A surface that mixes nonpolar, polar and charged side chains poses a chemical problem: a binder must cover the greasy parts while compensating polar groups for the water it displaces. Here that surface belongs to H/ACA ribonucleoprotein complex subunit 2 from Anaeramoeba, and the binder is a helical miniprotein of 63 residues. All structures and binding effects described here are computed, and none is measured.

Target sequence: MTTNTEEKVPERIMVPFAEPLAGKKLTKRVLKIVRKAQESKHLFRGVKEVQKALRKKNTGLCLIAADVSPMDVISHLPVTCENFSVPYLFIPSKTDLGTAAKTRRSTCCVLISPKDDPKYFKHYEKCLNETIALQKPSDNDIEF

Starting binder sequence: STKEEIEYLVNFYINDSEYIISVIESLSSRERRERLIRYLRRFTRLFLKAYKALVEEYIRENQ

This is the structural model for those sequences.
Amino acid sequence: MTTNTEEKVPERIMVPFAEPLAGKKLTKRVLKIVRKAQESKHLFRGVKEVQKALRKKNTGLCLIAADVSPMDVISHLPVTCENFSVPYLFIPSKTDLGTAAKTRRSTCCVLISPKDDPKYFKHYEKCLNETIALQKPSDNDIEF
Amino acid sequence: STKEEIEYLVNFYINDSEYIISVIESLSSRERRERLIRYLRRFTRLFLKAYKALVEEYIRENQ
Repeated sequence: MTTNTEEKVPERIMVPFAEPLAGKKLTKRVLKIVRKAQESKHLFRGVKEVQKALRKKNTGLCLIAADVSPMDVISHLPVTCENFSVPYLFIPSKTDLGTAAKTRRSTCCVLISPKDDPKYFKHYEKCLNETIALQKPSDNDIEF
Repeated sequence: STKEEIEYLVNFYINDSEYIISVIESLSSRERRERLIRYLRRFTRLFLKAYKALVEEYIRENQ
């Protein structure tokens, strides 16, 4: 008798506006930087902290979890990031983001700050440049 | 569900539209303005798609 012997992969219900969305490889890289940023206190966690940091003109890379409900918790974040000239990237899982950021359950967004450590900055800059490249228009963006 | 999608899209337009417009008007960068307009356009496209699906379902059920 099988007692759910198949481990179900959780189905993720993502917000329909999760663009740009990180693929598997980029997700692993940005979560690695989230962990390092948290360890060195270069990470802002949650909507309130991120918004406050943006208003103080902090630079960085904003990560937004795509599986947040209700949608209006995060739907303003791309607009706010554009207002302050901060690149933003959606990642699939708020739980994975929370784990990397060392929050209790999950977090809907973080802001990764740069720091002077050359190894950290090299990886940070790579993730930042990949994000900016994903934000460029595609053929899908020409349709109205 | 389609009804849930429409509800979320309506809430976005009601709750965020004035903020979004004010940001677009304040931006000096054409590239950032165009990116925000594309973001808004994406929500409009999603709304029309969901609304069309709802209308088609209604027509099917009442034939």

The starting design cannot be placed reliably on the target. Each trial makes an edit to the parent sequence, meaning the best design so far, and is judged against it.

## Trial 1: position 8

What does p.Tyr8Leu, in the binder's first helix, do?

Result: Predicted binding is essentially unchanged, and the edit is not kept. Neither version docks convincingly, so there are no contacts to interpret.

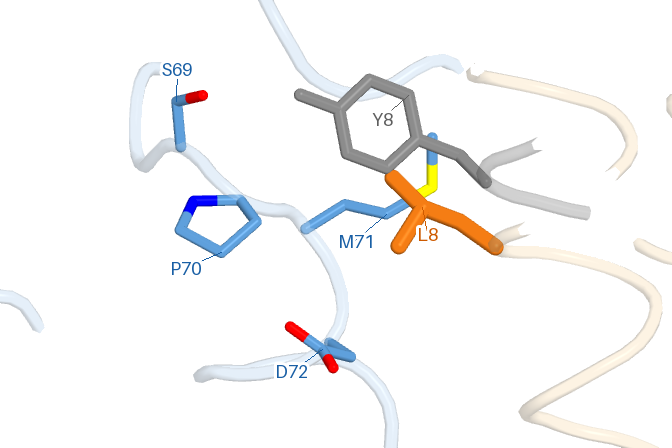
The edit p.Tyr8Leu, with the old side chain gray, the new one orange, and target residues including Met71 and Asp72 blue. Throughout, dashed lines are the polar contacts of just the one model drawn; the text follows the consensus of the predictions, so the two can differ.

## Trial 2: position 46

How does the second helix take a positive charge through p.Leu46Arg?

Result: Predicted binding is greatly improved, and this variant becomes the parent sequence. The previously unplaced binder now has a defined pose, with Arg46 lying against target Phe17 and Glu19 and forming a salt bridge to the latter. Arginine probably suits this spot because its long stem can cover nonpolar surface while its tip pairs with the acid.

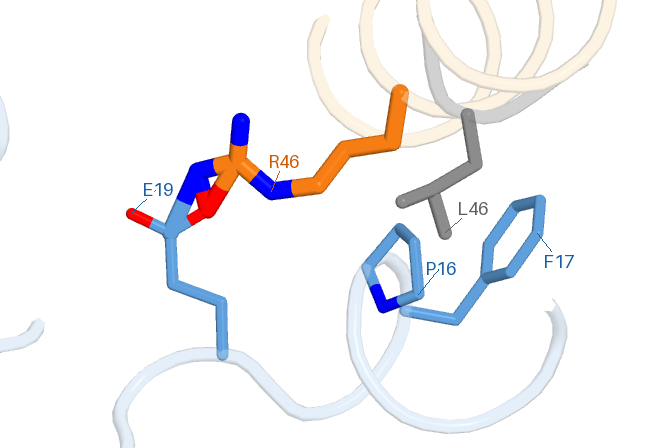
The edit p.Leu46Arg near target Pro16, Phe17 and Glu19, with the old binder overlaid on the new pose.

## Trial 3: position 19

What follows when p.Tyr19Leu replaces a ring in the first helix?

Result: The edit is predicted to weaken binding sharply and is dropped. Binder Tyr19 rests against target His76 and Val79, whereas the leucine variant has no dependable pose. Leucine may lack the reach and flat face to span both residues.

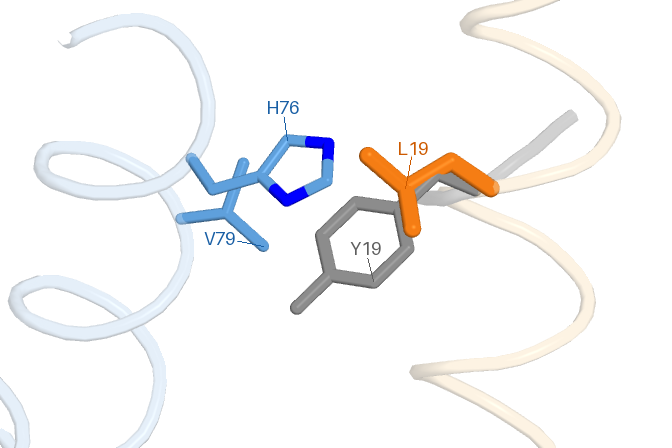
The edit p.Tyr19Leu, overlaid on the parent pose beside target His76 and Val79.

## Trial 4: position 23

How does an acid fare further along that helix, with p.Val23Asp?

Result: Predicted binding is greatly reduced, so valine stays. Binder Val23 only grazes target Asn83, yet with aspartate the docking becomes uncertain. So slight a contact explains little, though aspartate's poor helix propensity could contribute.

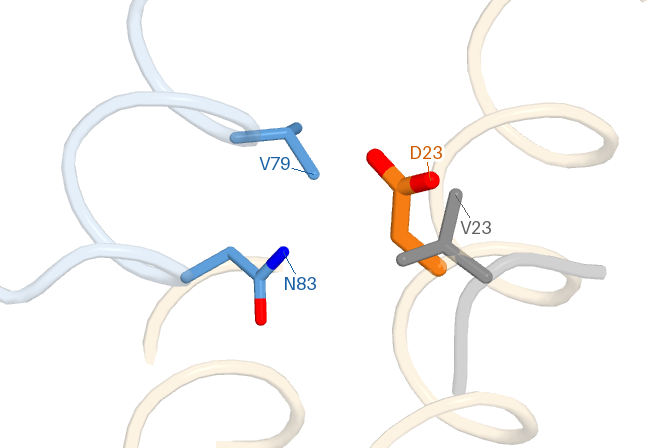
The edit p.Val23Asp near target Val79 and Asn83.

## Trial 5: position 35

What is the effect of p.Arg35Tyr in the second helix?

Result: A large loss in predicted binding rules this edit out. Binder Arg35 hydrogen-bonds to the target backbone at Glu82 and Asn83, while the variant cannot be placed reliably. Arginine's flexible chain and hydrogen-bond donors probably reach backbone carbonyls that a rigid phenol cannot.

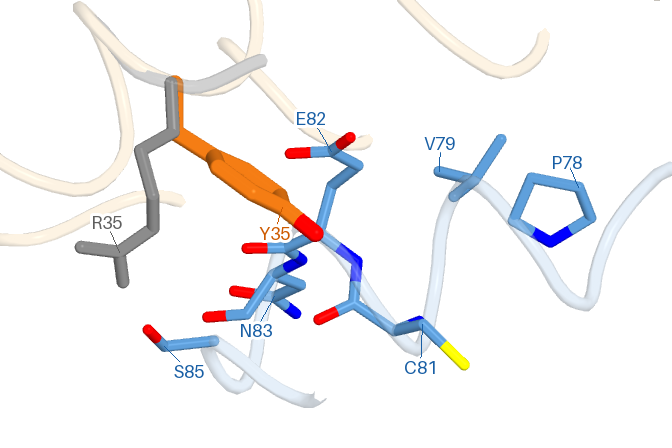
The edit p.Arg35Tyr, overlaid on the parent pose near target Glu82, Asn83 and Ser85.

## Trial 6: position 9

What happens when p.Leu9Phe enlarges a side chain in the first helix?

Result: Predicted binding is much reduced, and leucine is retained. Binder Leu9 sits against target Phe17, but no clear pose emerges with phenylalanine. The larger ring may not fit the available space.

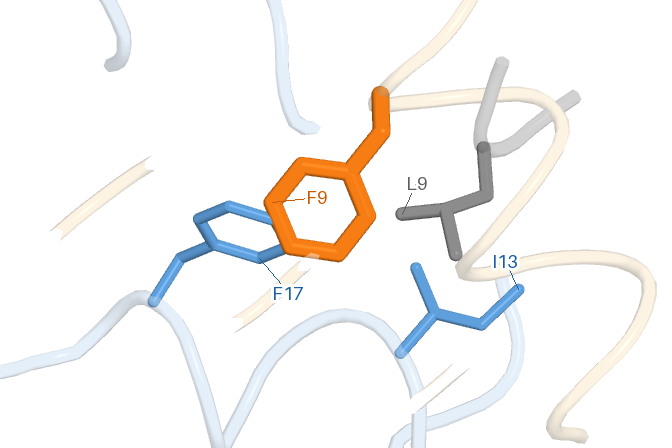
The edit p.Leu9Phe, overlaid on the parent pose beside target Ile13 and Phe17.

## Trial 7: position 12

How does the first helix respond to a polar amide, with p.Phe12Asn?

Result: Predicted binding is reduced, and the parent sequence stands. Binder Phe12 nestles among target Phe17, Met71 and Ser75, whereas Asn12 touches and hydrogen-bonds to target Asp72. The pose shifts: binder Tyr8 and Tyr19 gain hydrogen bonds, while binder Glu5 loses its salt bridge to target Arg12. The new polar contacts apparently do not repay what is lost.

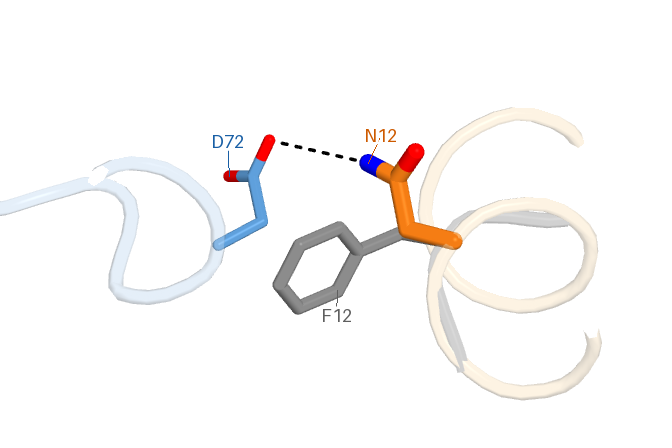
The edit p.Phe12Asn near target Asp72, with the old binder overlaid on the new pose.

## Trial 8: position 5

What does p.Glu5Pro do near the start of the first helix?

Result: It is predicted to weaken binding greatly and is discarded. Binder Glu5 pairs with target Arg12 and leans on Pro10 and Ile13; the proline variant finds no settled position. Lost charge, a disturbed helix or both could be responsible.

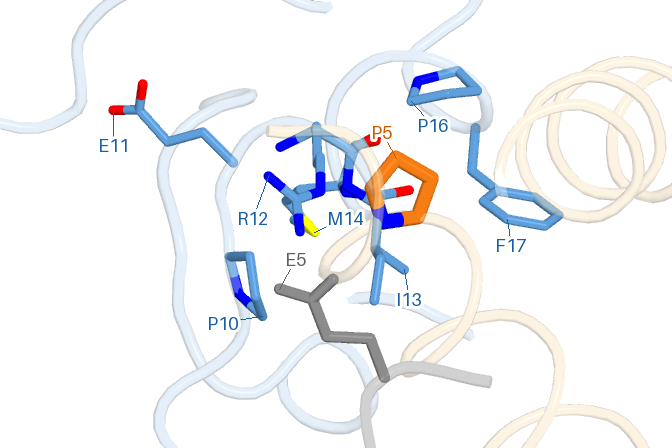
The edit p.Glu5Pro, overlaid on the parent pose near target Pro10, Arg12 and Ile13.

## Trial 9: position 5

How does p.Glu5Ile compare with the parent sequence?

Result: Predicted binding is again greatly reduced, so glutamate stays. This variant also lacks a trustworthy pose. Isoleucine fits helices better than proline does, so their shared inability to pair with target Arg12 is a plausible cause in this parent sequence.

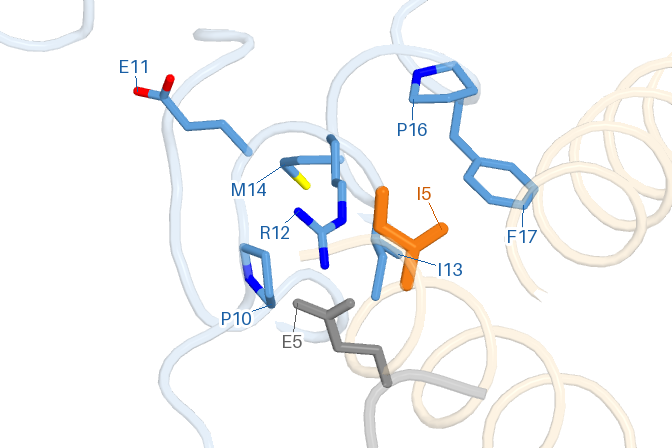
The edit p.Glu5Ile, overlaid on the parent pose beside target Pro10, Arg12 and Ile13.

## Trial 10: position 47

What comes of p.Phe47Val in the second helix?

Result: Predicted binding falls steeply, and the edit is left behind. Binder Phe47 meets target Phe17, while the valine variant has no defined placement. Valine is probably too short to replace that aromatic contact.

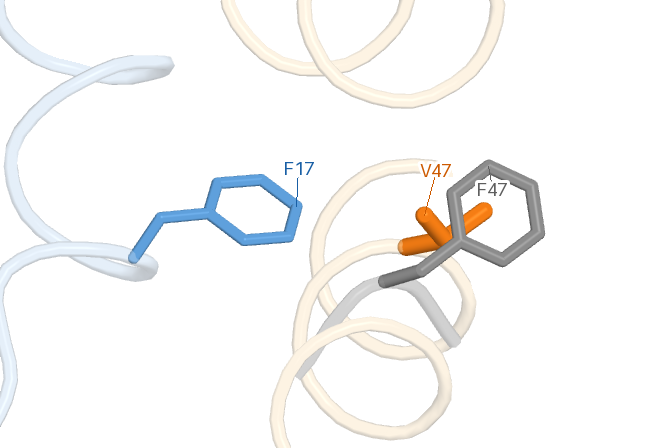
The edit p.Phe47Val, overlaid on the parent pose beside target Phe17.

## Trial 11: position 32

What happens when p.Arg32Ile removes a charge early in the second helix?

Result: The edit is predicted to strengthen binding greatly and joins Arg46 in the parent sequence. Binder Arg32 hydrogen-bonds to the backbone of target Asn83 and touches Phe84, but lies near the positive target Lys57. Ile32 simply rests on Asn83, so relief from repulsion may outweigh the lost bond. Elsewhere, binder Tyr8 gains contact with target Met71 and binder Val23 with target Val79, while binder Leu9 leaves target Phe17.

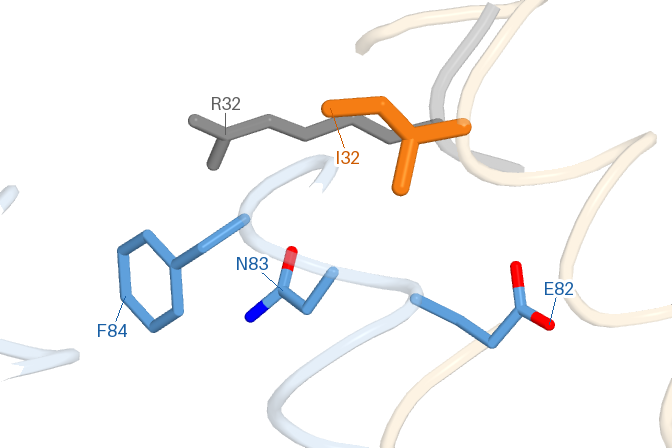
The edit p.Arg32Ile near target Glu82, Asn83 and Phe84.

## Trial 12: position 57

How does the charge reversal p.Glu57Arg, late in the second helix, fare?

Result: Predicted binding is greatly reduced, and the edit is rejected. Binder Glu57 forms a salt bridge with target Arg12, whereas Arg57 puts a like charge beside it. Turning attraction into repulsion is the likely cause, although packing also changes elsewhere.

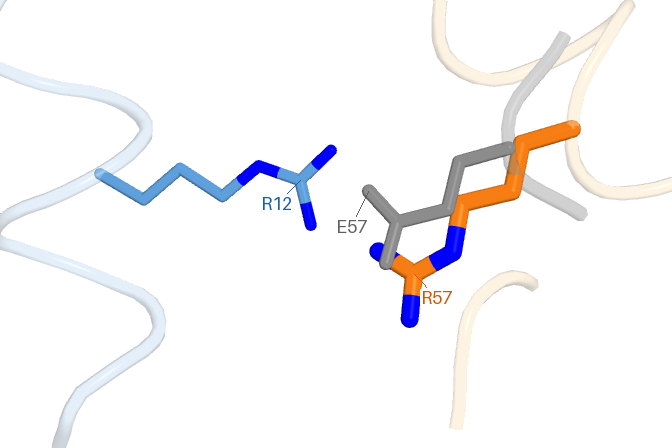
The edit p.Glu57Arg beside target Arg12.

## Trial 13: position 42

What does p.Arg42Asn do midway along the second helix?

Result: It is predicted to weaken binding substantially, so arginine remains. Binder Arg42 makes a salt bridge with target Glu82 and a hydrogen bond to Tyr88. Asn42 merely brushes target Ile142 and seems too short to engage this surface.

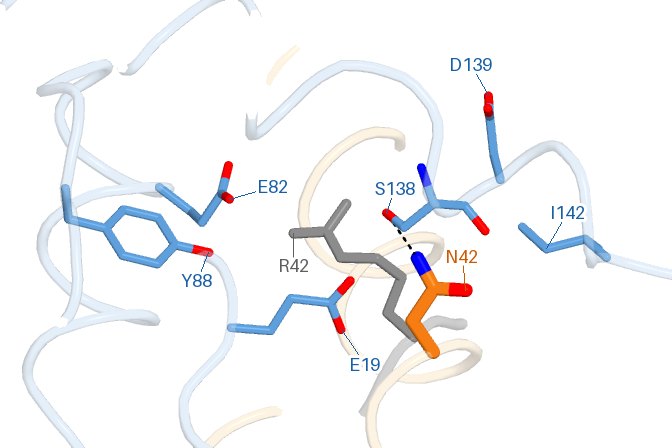
The edit p.Arg42Asn near target Glu82, Tyr88 and Ile142.

## Trial 14: position 41

What about the neighbouring edit, p.Arg41Thr?

Result: Predicted binding is much reduced, and the parent sequence stands. Binder Arg41 touches target Phe144, and Thr41 touches both Ile142 and Phe144, so local contacts do not explain the drop. The cause may be indirect: binder Arg42 loses its hydrogen bond to target Tyr88, and binder Arg45 its salt bridge to target Glu19.

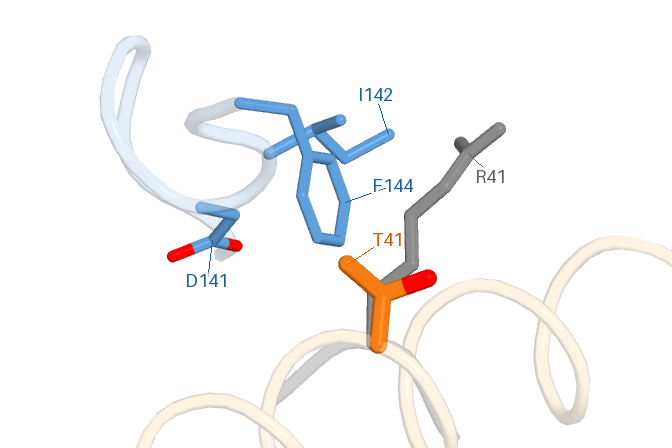
The edit p.Arg41Thr near target Asp141, Ile142 and Phe144.

## Trial 15: position 46

What follows when p.Arg46Lys exchanges one positive side chain for another?

Result: Predicted binding is sharply reduced, so Arg46 is kept. Both residues form a salt bridge with target Glu19, but lysine, despite touching target Pro16 and Phe17, lacks arginine's hydrogen bond to the Pro16 backbone. Contacts shift elsewhere too, yet the comparison suggests that the guanidinium group matters beyond its charge.

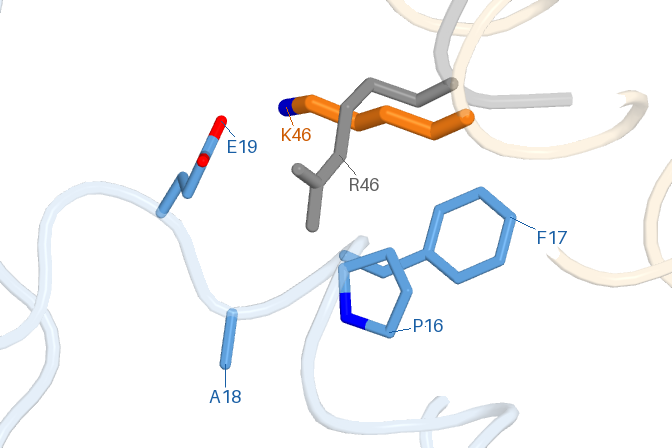
The edit p.Arg46Lys near target Pro16, Phe17 and Glu19.

## Trial 16: position 16

What is the effect of lengthening an acid in the first helix with p.Asp16Glu?

Result: Predicted binding is improved, and the edit enters the parent sequence. Binder Asp16 hydrogen-bonds to target Ser75. Glu16 keeps that bond, presses against Ser75 and also hydrogen-bonds to target His76, probably thanks to its extra reach. The gain comes even though binder Glu5 and Arg45 lose their salt bridges to target Arg12 and Glu19, respectively.

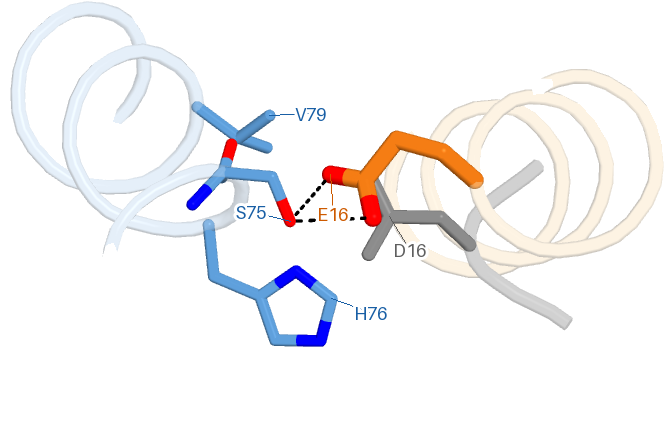
The edit p.Asp16Glu near target Ser75, His76 and Val79.

## Trial 17: position 42

How does an aromatic ring fare in the second helix, with p.Arg42Phe?

Result: Predicted binding is about unchanged, and the edit is not adopted. Binder Arg42 pairs with target Glu82 and touches Asp139. Phe42 instead lies against target Phe17 and Glu19, while binder Arg35 takes up a salt bridge to Glu82. These replacements may explain why phenylalanine is tolerated where asparagine, in an earlier parent sequence, is not.

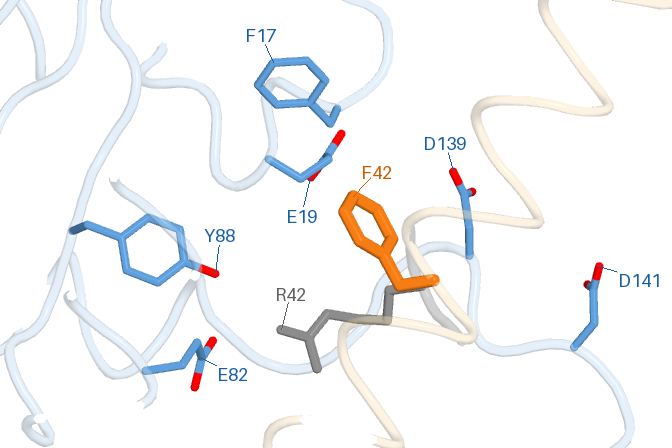
The edit p.Arg42Phe near target Phe17, Glu19, Glu82 and Asp139.

## The final design

The best design carries p.Leu46Arg, p.Arg32Ile and p.Asp16Glu. Its predicted binding is greatly improved over the start, and its interface is modelled with confidence.

Final binder sequence: STKEEIEYLVNFYINESEYIISVIESLSSREIRERLIRYLRRFTRRFLKAYKALVEEYIRENQ

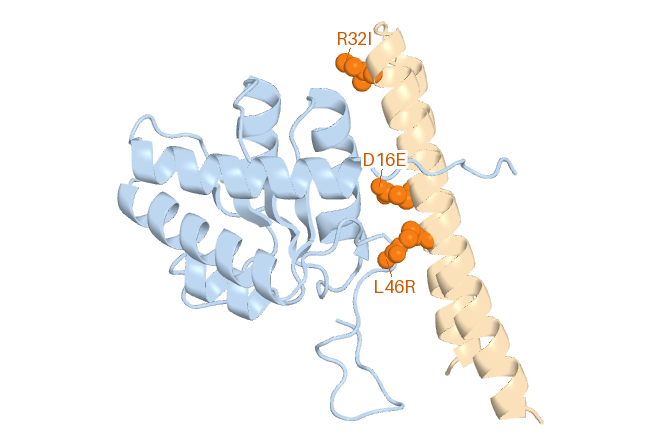
The whole final complex, with the target pale blue, the binder pale orange and the side chains that differ from the start as orange spheres.

## What this target wants from a binder

The predictions favor nonpolar cover for target Phe17 and Val79. Binder Phe12 and Phe43 cover the former, while Tyr19, Ile20, Val23, Leu36 and Tyr39 surround the latter. Positions 20, 36, 39 and 43 are untested, but the trials support aromatic rings at 12, 19 and 47, leucine at 9 and valine at 23.

Around this core, the predictions favor long polar side chains on the binder: Arg46 for the target's Pro16 backbone and Glu19, Arg35 for its Glu82 backbone, and Glu16 for its Ser75 and His76. Binder Arg41 and Arg45 pair with the target's acidic tail at Glu143 and Asp139. Binder position 42 accepts a large side chain, either arginine or phenylalanine, and position 32 does better with isoleucine than arginine.

The predictions argue against positive charges beside target Arg12 or Lys57, proline or isoleucine in place of binder Glu5, short side chains at binder positions 41 and 42, and lysine as a stand-in for binder Arg46.